# Mutating an antibody Fv against a halobacterial amino-acid N-acetyltransferase

Target, amino-acid N-acetyltransferase from Halobacteria: MGSVTLHLAEGDLDYAERLLSRSDLPVEDITASPVEMYYATAAAERIGIGGLEEYGDVGLLRSVVVEPSKRGQGYGSMLCESLETIARDRGVETLYLLTTTASDFFASEGYTTVERSIAPDAVQNTTEFGELCPSTAVCMRKTL

Starting Fv, numbered sequentially along each chain: VH: EVQLVESGGGLIQPGGSLRLSCAASGLTLSLVRMSWVRQAPGKGLEWVSVIDVGGKTHYADSVKGRFTISRDNSKNTLYLQMNSLRAEDTAVYYCARISIDISSWGQGTLVTVSS VL: DIQMTQSPSSLSASVGDRVTITCQASQDIDHYLNWYQQKPGKAPKLLIYDASFLQTGVPSRFSGSGSGTDFTFTISSLQPEDIATYYCQQDYNFPWTFGQGTRLEIK

The two are predicted to dock like this:
């Protein structure tokens, strides 16, 4: 059973920015938004990234990407579980996310689809919800 | 299935302008990074421009200041506005989605810049 | 700009031969190197990404290796349908750049 180690990427966002850009994902706001970006390693290799934004007892999971060459090995689940543990330890009770392509994966991780309008105002007012993701993105949440 | 169809190529004199279009189906252009890549007859591939998901653009030095990449989300169409055309801009122009492990290309449209 | 130099510029080989093409970057580009195949009259097709990983659906006779500045592309047993021009391309920094291409013919 492999394990994933998360590293806070504060001050060294080069890997995260490259992976986001190369993965067709927004890059520009991760230095300006209140997101904590993490990169993940397994067996000393970088395997992906993920971000958390915290708003009291709710949070936003965003920018979760596994390197294409590392997919199919359970790293996505491990990355999400590690980020959820960090969020839970900080008192987050509910995580929200937007996705256009990964709703089946997040459903398998325990997230359920909800209307965007159900998300708390703090989440709805984020750059991710208001500016970066298209209106067709699916909103999902999980109680931690 | 993703399909990308370029149009708007043709014969133009030096100094002229053309606008290329790339109509997409099976792919929502506002959700992905899109590029133009060109290939002069008998020559290799040259990346021209990219527009990121957030709308940030980059250009090859050879076209910077003369070409503008843009998209119209309501029409799901990518554009390349080409101004001040030169003979060395003669090429087949491809519309492409280029990502880490994803590559989708149109069939190209020929632009010929000649007096 | 990062310059990509391919070698050779053309080659001929027989069906079943092992074919090797090299690509050299003008600076360290880590593993951010891709290989494309372009058949006459067609758009390029991605074969290998991140130096060594096969795109979905690409036959296992194709492979890539290398990092830093020196990269190798190999066809382990050449097939008739492999007639094409092959390009390396870096996506480390803008502007993205391609090698000049290697035209492969079958004897």
């Amino acid at each position: 059973m492999g394990s994933v180690t998360l590293h806070l990427a504060e001050g060294d966002l080069d890997y995260a920015e490259r992976l986001l850009s190369r993965s067709d994902l927004p890059v520009e706001d991760i230095t300006a938004s209140p997101v904590e970006m993490y990169y993940a390693t397994a067996a000393a290799e970088r395997i992906g990234i993920g971000g958390l934004e915290e708003y009291g007892d709710v949070g936003l999971l965003r920018s979760v990407v596994v390197e294409p060459s590392k997919r199919g090995q359970g790293y996505g689940s491990m990355l999400c579980e590690s980020l959820e543990t960090i969020a839970r330890d900080r008192g987050v009770e509910t995580l929200y996310l937007l996705t256009t392509t990964a709703s089946d994966f997040f459903a398998s991780e325990g997230y359920t689809t909800v209307e965007r309008s159900i998300a708390p105002d703090a989440v709805q007012n984020t750059t991710e919800f208001g500016e970066l993701c298209p209106s067709t993105a699916v909103c999902m949440r999980k109680t931690l | 299935e993703v399909q990308l169809v370029e149009s708007g190529g043709g014969l133009i004199q030096p100094g002229g302008s053309l606008r290329l279009s790339c109509a997409a189906s099976g792919l929502t252009l506002s959700l992905v990074r899109m590029s133009w890549v060109r290939q002069a007859p008998g020559k290799g591939l040259e990346w021209v421009s990219v527009i990121d998901v957030g709308g940030k653009t980059h250009y090859a030095d050879s076209v910077k200041g003369r070409f503008t990449i843009s998209r119209d989300n309501s029409k799901n169409t990518l554009y390349l506005q080409m101004n001040s055309l030169r003979a060395e801009d003669t090429a087949v122009y491809y519309c492409a989605r280029i990502s880490i492990d994803i590559s989708s290309w149109g069939q190209g449209t020929l632009v010929t810049v000649s007096s | 700009d990062i310059q990509m130099t391919q070698s050779p510029s053309s080659l001929s080989a027989s069906v079943g031969d092992r074919v090797t093409i090299t690509c050299q970057a003008s600076q360290d580009i880590d593993h951010y190197l891709n290989w494309y195949q372009q058949k006459p009259g067609k758009a390029p097709k991605l074969l290998i990404y991140d130096a060594s990983f096969l795109q979905t659906g690409v036959p296992s006779r194709f492979s890539g290796s290398g990092s830093g500045t020196d990269f190798t592309f190999t066809i382990s047993s050449l097939q008739p349908e492999d007639i094409a021009t092959y390009y390396c391309q870096q996506d480390y920094n803008f502007p993205w750049t391609f090698g000049q291409g290697t035209r492969l013919e079958i004897k």

All structures and outcomes here were predicted rather than measured, and real binding may differ.

## Candidate 1

With heavy-chain V32->I and R97->Q, the complex was predicted to be about as stable as with the starting Fv, which remained the reference. I32 rested against target D24 as valine had. Q97 replaced the salt bridge to D24 with a hydrogen bond, and heavy-chain S99 lost its bond to the target R22 backbone. A neutral partner for D24 seemed tolerable, at least alongside I32.

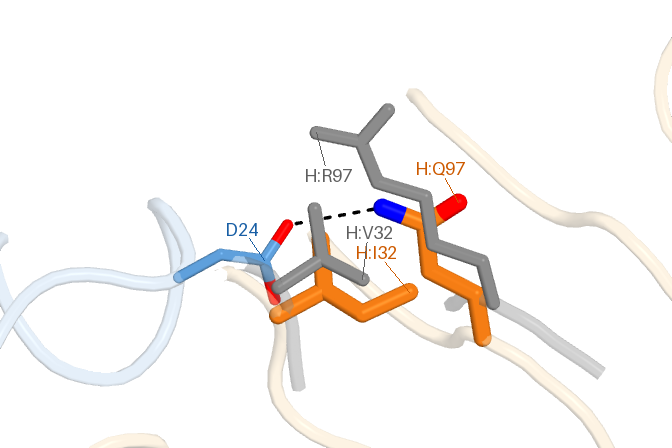
Heavy-chain V32->I and R97->Q beside target D24, with old side chains gray, new ones orange and target residues blue. Dashes in these pictures mark polar contacts in a single prediction; some don't hold up in repeat predictions, and the text doesn't count them.

## Candidate 2

When heavy-chain L31->E and light-chain F53->L were introduced, the computed verdict was improved binding, and this became the reference. E31 kept leucine's contact with target P134, while L53 touched target P68 as well as S69.

Hydrogen bonds appeared from heavy-chain D52 to target S21 and from light-chain H31 and Y32 to target E67. These may have outweighed the loss of heavy-chain S99's bond to target R22 and heavy-chain D101's contact with P68. Neither mutation could be credited alone.

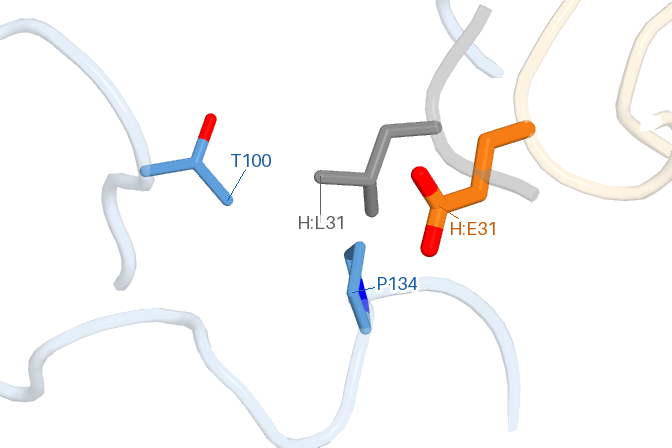
Heavy-chain L31->E near target T100 and P134.

## Candidate 3

Against the target, the light-chain D50->E and Y92->L variant performed worse in prediction than the reference. E50 retained the salt bridge to target R22 and still lay near the like-charged target E67. L92 preserved the backbone hydrogen bond and packing with target R18, but neighboring light-chain N93 lost its bond to R18. Such similar contacts explained little of the decline.

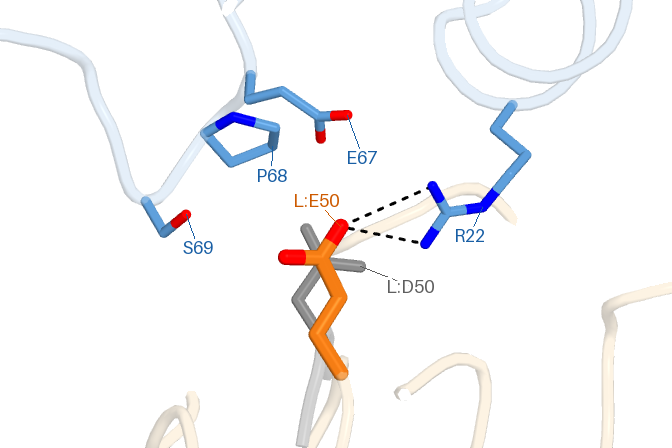
Light-chain D50->E among target R22, E67, P68 and S69.

## Candidate 4

Within the binder, heavy-chain G54->N and light-chain D50->G sharply decreased predicted affinity. The Fv could not be placed reliably, so its new contacts were unknown. In the reference, G54 only grazed target E28, whereas D50 formed a salt bridge with target R22. Removing that carboxylate was a plausible cost, although the heavy-chain loop may also have needed glycine's flexibility.

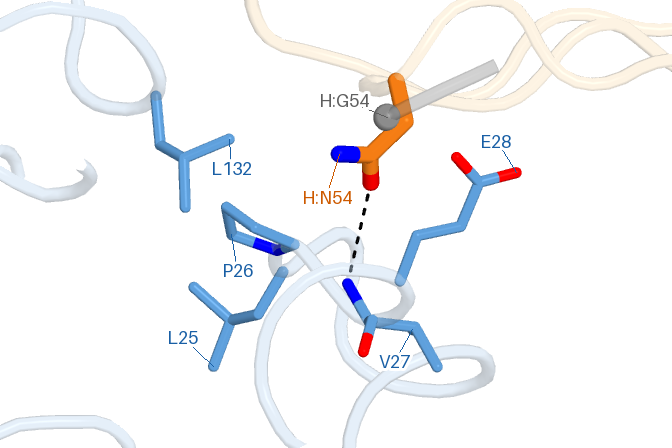
Heavy-chain G54->N near target L25, P26, V27 and E28.

## Candidate 5

With heavy-chain D52->G and light-chain D91->Y, the modelled binder appeared to bind far less tightly. No dependable binding arrangement emerged. D52 had hydrogen-bonded to target S21, and D91 had formed a salt bridge with target R22. Glycine has no side chain to make the first interaction, and bulky, neutral tyrosine cannot make the second, so either mutation could have been responsible.

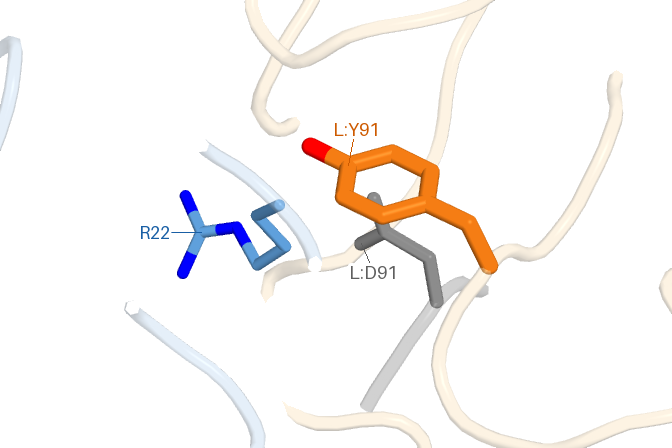
Light-chain D91->Y beside target R22.

## Candidate 6

Once the binder acquired light-chain Y32->R and Y92->W, the complex was expected to be much less stable. Y32 had lain against target R18 and R22 while hydrogen-bonding to target E67. R32 made a salt bridge with E67 but left R18 and brought positive charge close to R22, and light-chain H31 lost its bond to E67. W92 kept tyrosine's contacts with R18, making repulsion at position 32 the likelier cause.

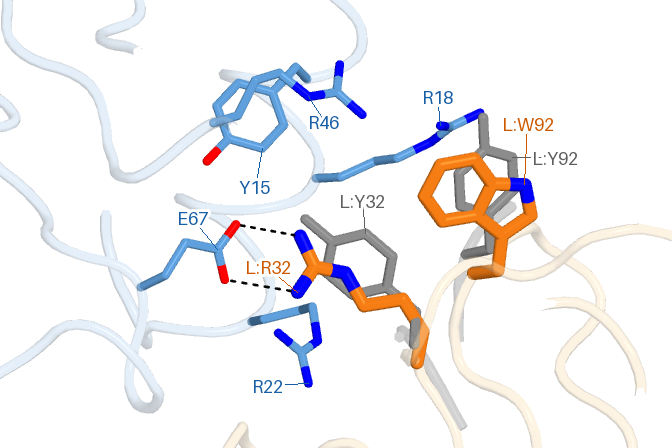
Light-chain Y32->R and Y92->W among target R18, R22 and E67.

## Candidate 7

When heavy-chain R33->L and light-chain Y32->R were introduced, the predicted verdict was severe impairment. The variant's position on the target was uncertain. R33 had hydrogen-bonded to both the side chain and backbone of target S21, which leucine's side chain cannot do. That loss may have compounded the effect of placing arginine near target R22.

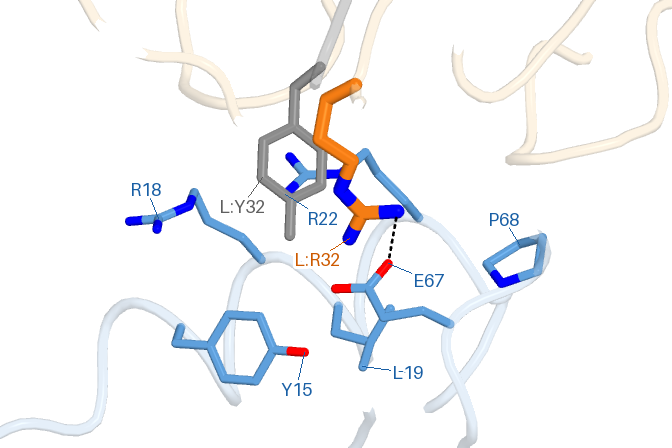
Light-chain Y32->R near target R18, R22, E67 and P68.

## Candidate 8

The heavy-chain D52->N and light-chain Y32->H variant was computed to perform far worse against the target than the reference. N52 kept the hydrogen bond to target S21. H32 touched and hydrogen-bonded to target R22 but no longer reached target R18 or E67. Although light-chain Y92 gained a bond to R18, the smaller ring at position 32 seemed a poor substitute for tyrosine. The charge lost at position 52 may also have mattered.

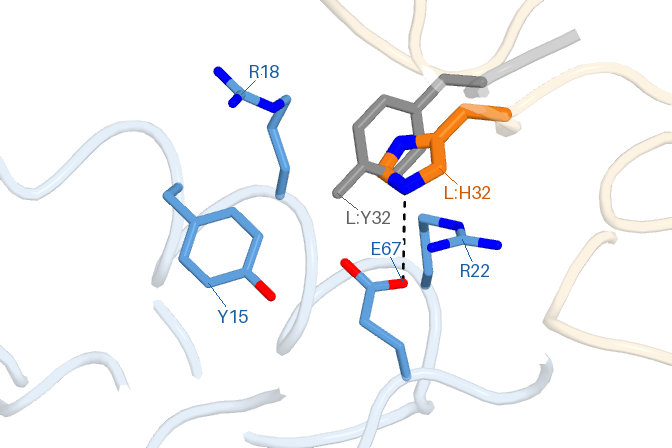
Light-chain Y32->H among target Y15, R18, R22 and E67.

## Candidate 9

Light-chain Y49->N, L53->Y and Y92->R together greatly decreased the binder's modelled affinity. Framework position 49 still only brushed target P68, and Y53 retained contact with target P68 and S69. R92 gained a salt bridge to target D14 but sat against the like-charged target R18.

Heavy-chain D52 lost its bond to target S21, and light-chain H31 and Y32 lost theirs to target E67. A new salt bridge from heavy-chain D101 to target R71 apparently could not compensate.

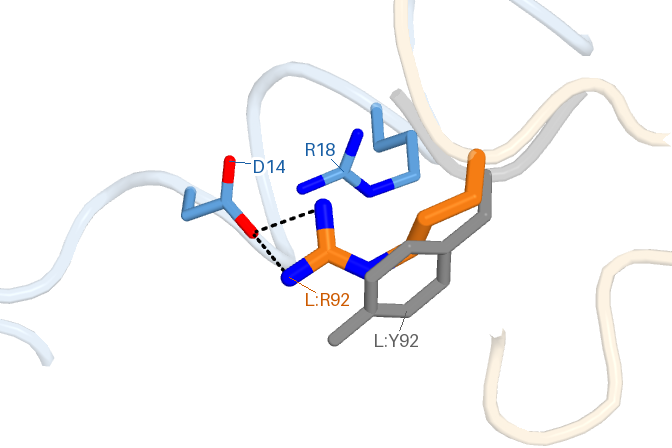
Light-chain Y92->R beside target D14 and R18.

## Candidate 10

With heavy-chain G54->A and light-chain D91->Y and Y92->W, the Fv was predicted to bind much less tightly. Its placement was too uncertain for contacts to be read. Previously, G54 had skimmed target E28, D91 had paired with target R22, and Y92 had leaned on target R18. Sharing D91->Y with candidate 5 suggested that this aspartate mattered, though it was never mutated alone.

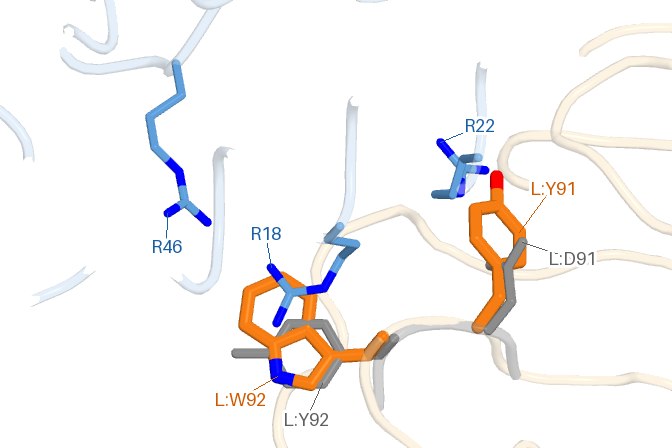
Light-chain Y92->W and D91->Y, laid onto the reference's pose, near target R18, R22 and R46.

## Candidate 11

After the binder acquired heavy-chain R97->Y and light-chain Y32->F, the computed complex was less stable. Y97 traded the salt bridge to target D24 for a hydrogen bond and packing. F32 stayed against target R18 and R22 but lacked the hydroxyl to bond with target E67.

Heavy-chain R33 gained contact with R22 but lost its bond to the target S21 backbone. Heavy-chain S99 and I100 lost their bonds to D24 and R22, respectively, suggesting a broader loosening of the polar network.

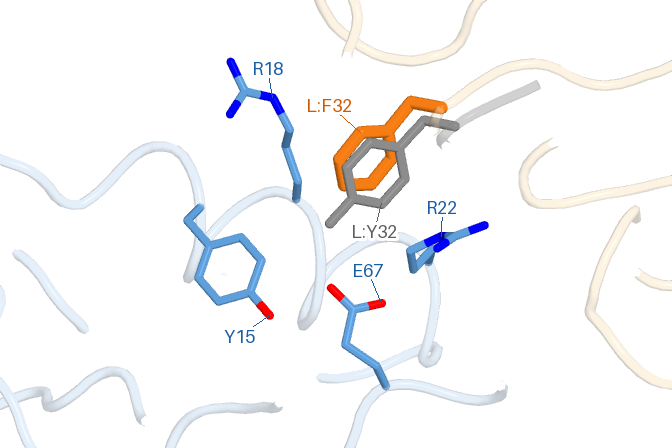
Light-chain Y32->F among target Y15, R18, R22 and E67.

## Candidate 12

When light-chain D30->E and N93->G were introduced, the verdict for predicted binding was improvement, and both entered the reference. E30 maintained the salt bridge to target R46, while G93 gave up a hydrogen bond to target R18. The contacts did not explain the gain, though glutamate's reach or glycine's backbone freedom may have helped.

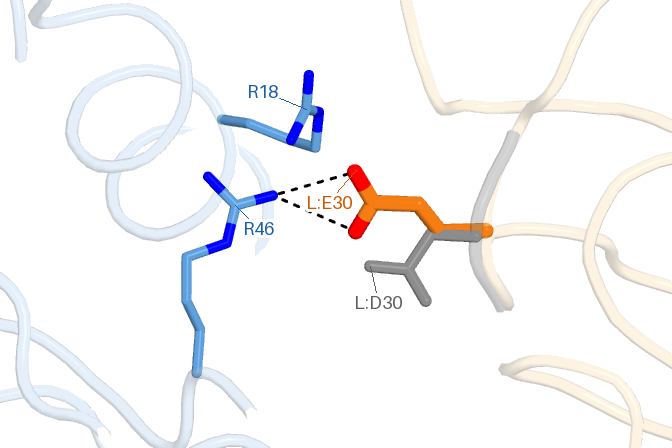
Light-chain D30->E near target R18 and R46.

## Candidate 13

The variant with heavy-chain I100->A and light-chain Y92->F and W96->L performed better in prediction than the reference and replaced it. A100 kept its backbone hydrogen bond and packing with target R22 but no longer touched target P68. F92 held target R18 as tyrosine had, so the hydroxyl seemed dispensable. Position 96 made no lasting target contact before or after. Light-chain Y32 gained packing against target E67, perhaps because smaller side chains let the loops settle.

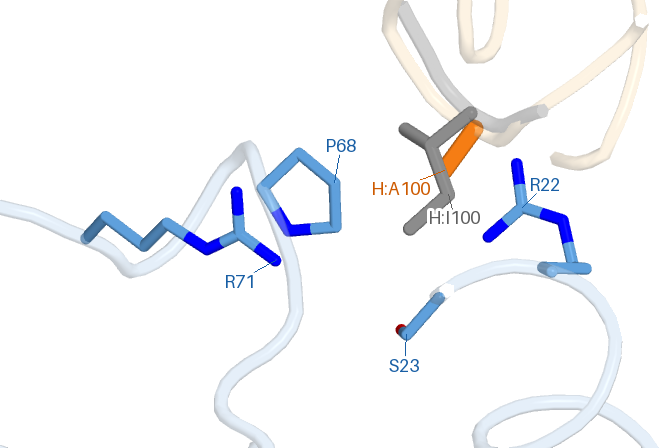
Heavy-chain I100->A among target R22, S23, P68 and R71.

## Candidate 14

Within the binder, heavy-chain R97->N and light-chain H31->L decreased expected affinity. N97 offered target D24 a hydrogen bond in place of a salt bridge. Nonpolar L31 lost the bond to target E67 and scarcely reached target S69, while light-chain D91 lost its salt bridge to target R22. Since another amide at position 97 was tolerated in candidate 1, the light-chain losses may have mattered more.

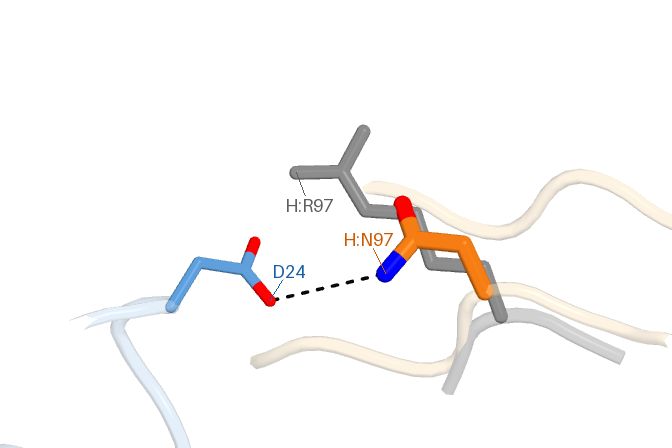
Heavy-chain R97->N beside target D24.

## Final design and the target's preferences

Candidate 13 was the best design, predicted to bind far better than the start. It carried heavy-chain L31->E and I100->A with light-chain D30->E, F53->L, Y92->F, N93->G and W96->L.

Final Fv: VH: EVQLVESGGGLIQPGGSLRLSCAASGLTLSEVRMSWVRQAPGKGLEWVSVIDVGGKTHYADSVKGRFTISRDNSKNTLYLQMNSLRAEDTAVYYCARISADISSWGQGTLVTVSS VL: DIQMTQSPSSLSASVGDRVTITCQASQDIEHYLNWYQQKPGKAPKLLIYDASLLQTGVPSRFSGSGSGTDFTFTISSLQPEDIATYYCQQDFGFPLTFGQGTRLEIK

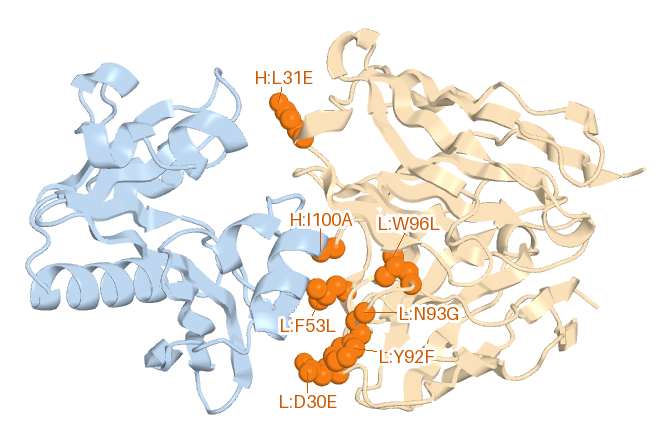
The final complex, with the target pale blue, the binder pale orange and side chains that differ from the start as orange spheres.

Because mutations always came in groups, preferences at single positions remained inferences. The predictions favored surrounding target R22 with light-chain aspartates 50 and 91, light-chain Y32 and the backbone of heavy-chain position 100, where alanine sufficed. Y32 also spanned target R18 and E67, and every candidate replacing it fared worse.

Around that center, the favored light chain had an acid at 30 for target R46, a hydrogen-bonding residue at 31 for E67, leucine at 53 for target P68 and S69, and phenylalanine or tyrosine at 92 for R18. The favored heavy chain kept R33 for target S21 and a polar partner for target D24 at 97, where arginine was retained and glutamine appeared tolerable.

The predictions argued against arginine at light-chain 32 or 92, beside the target's own arginines, and against removing the acids that paired with target R22.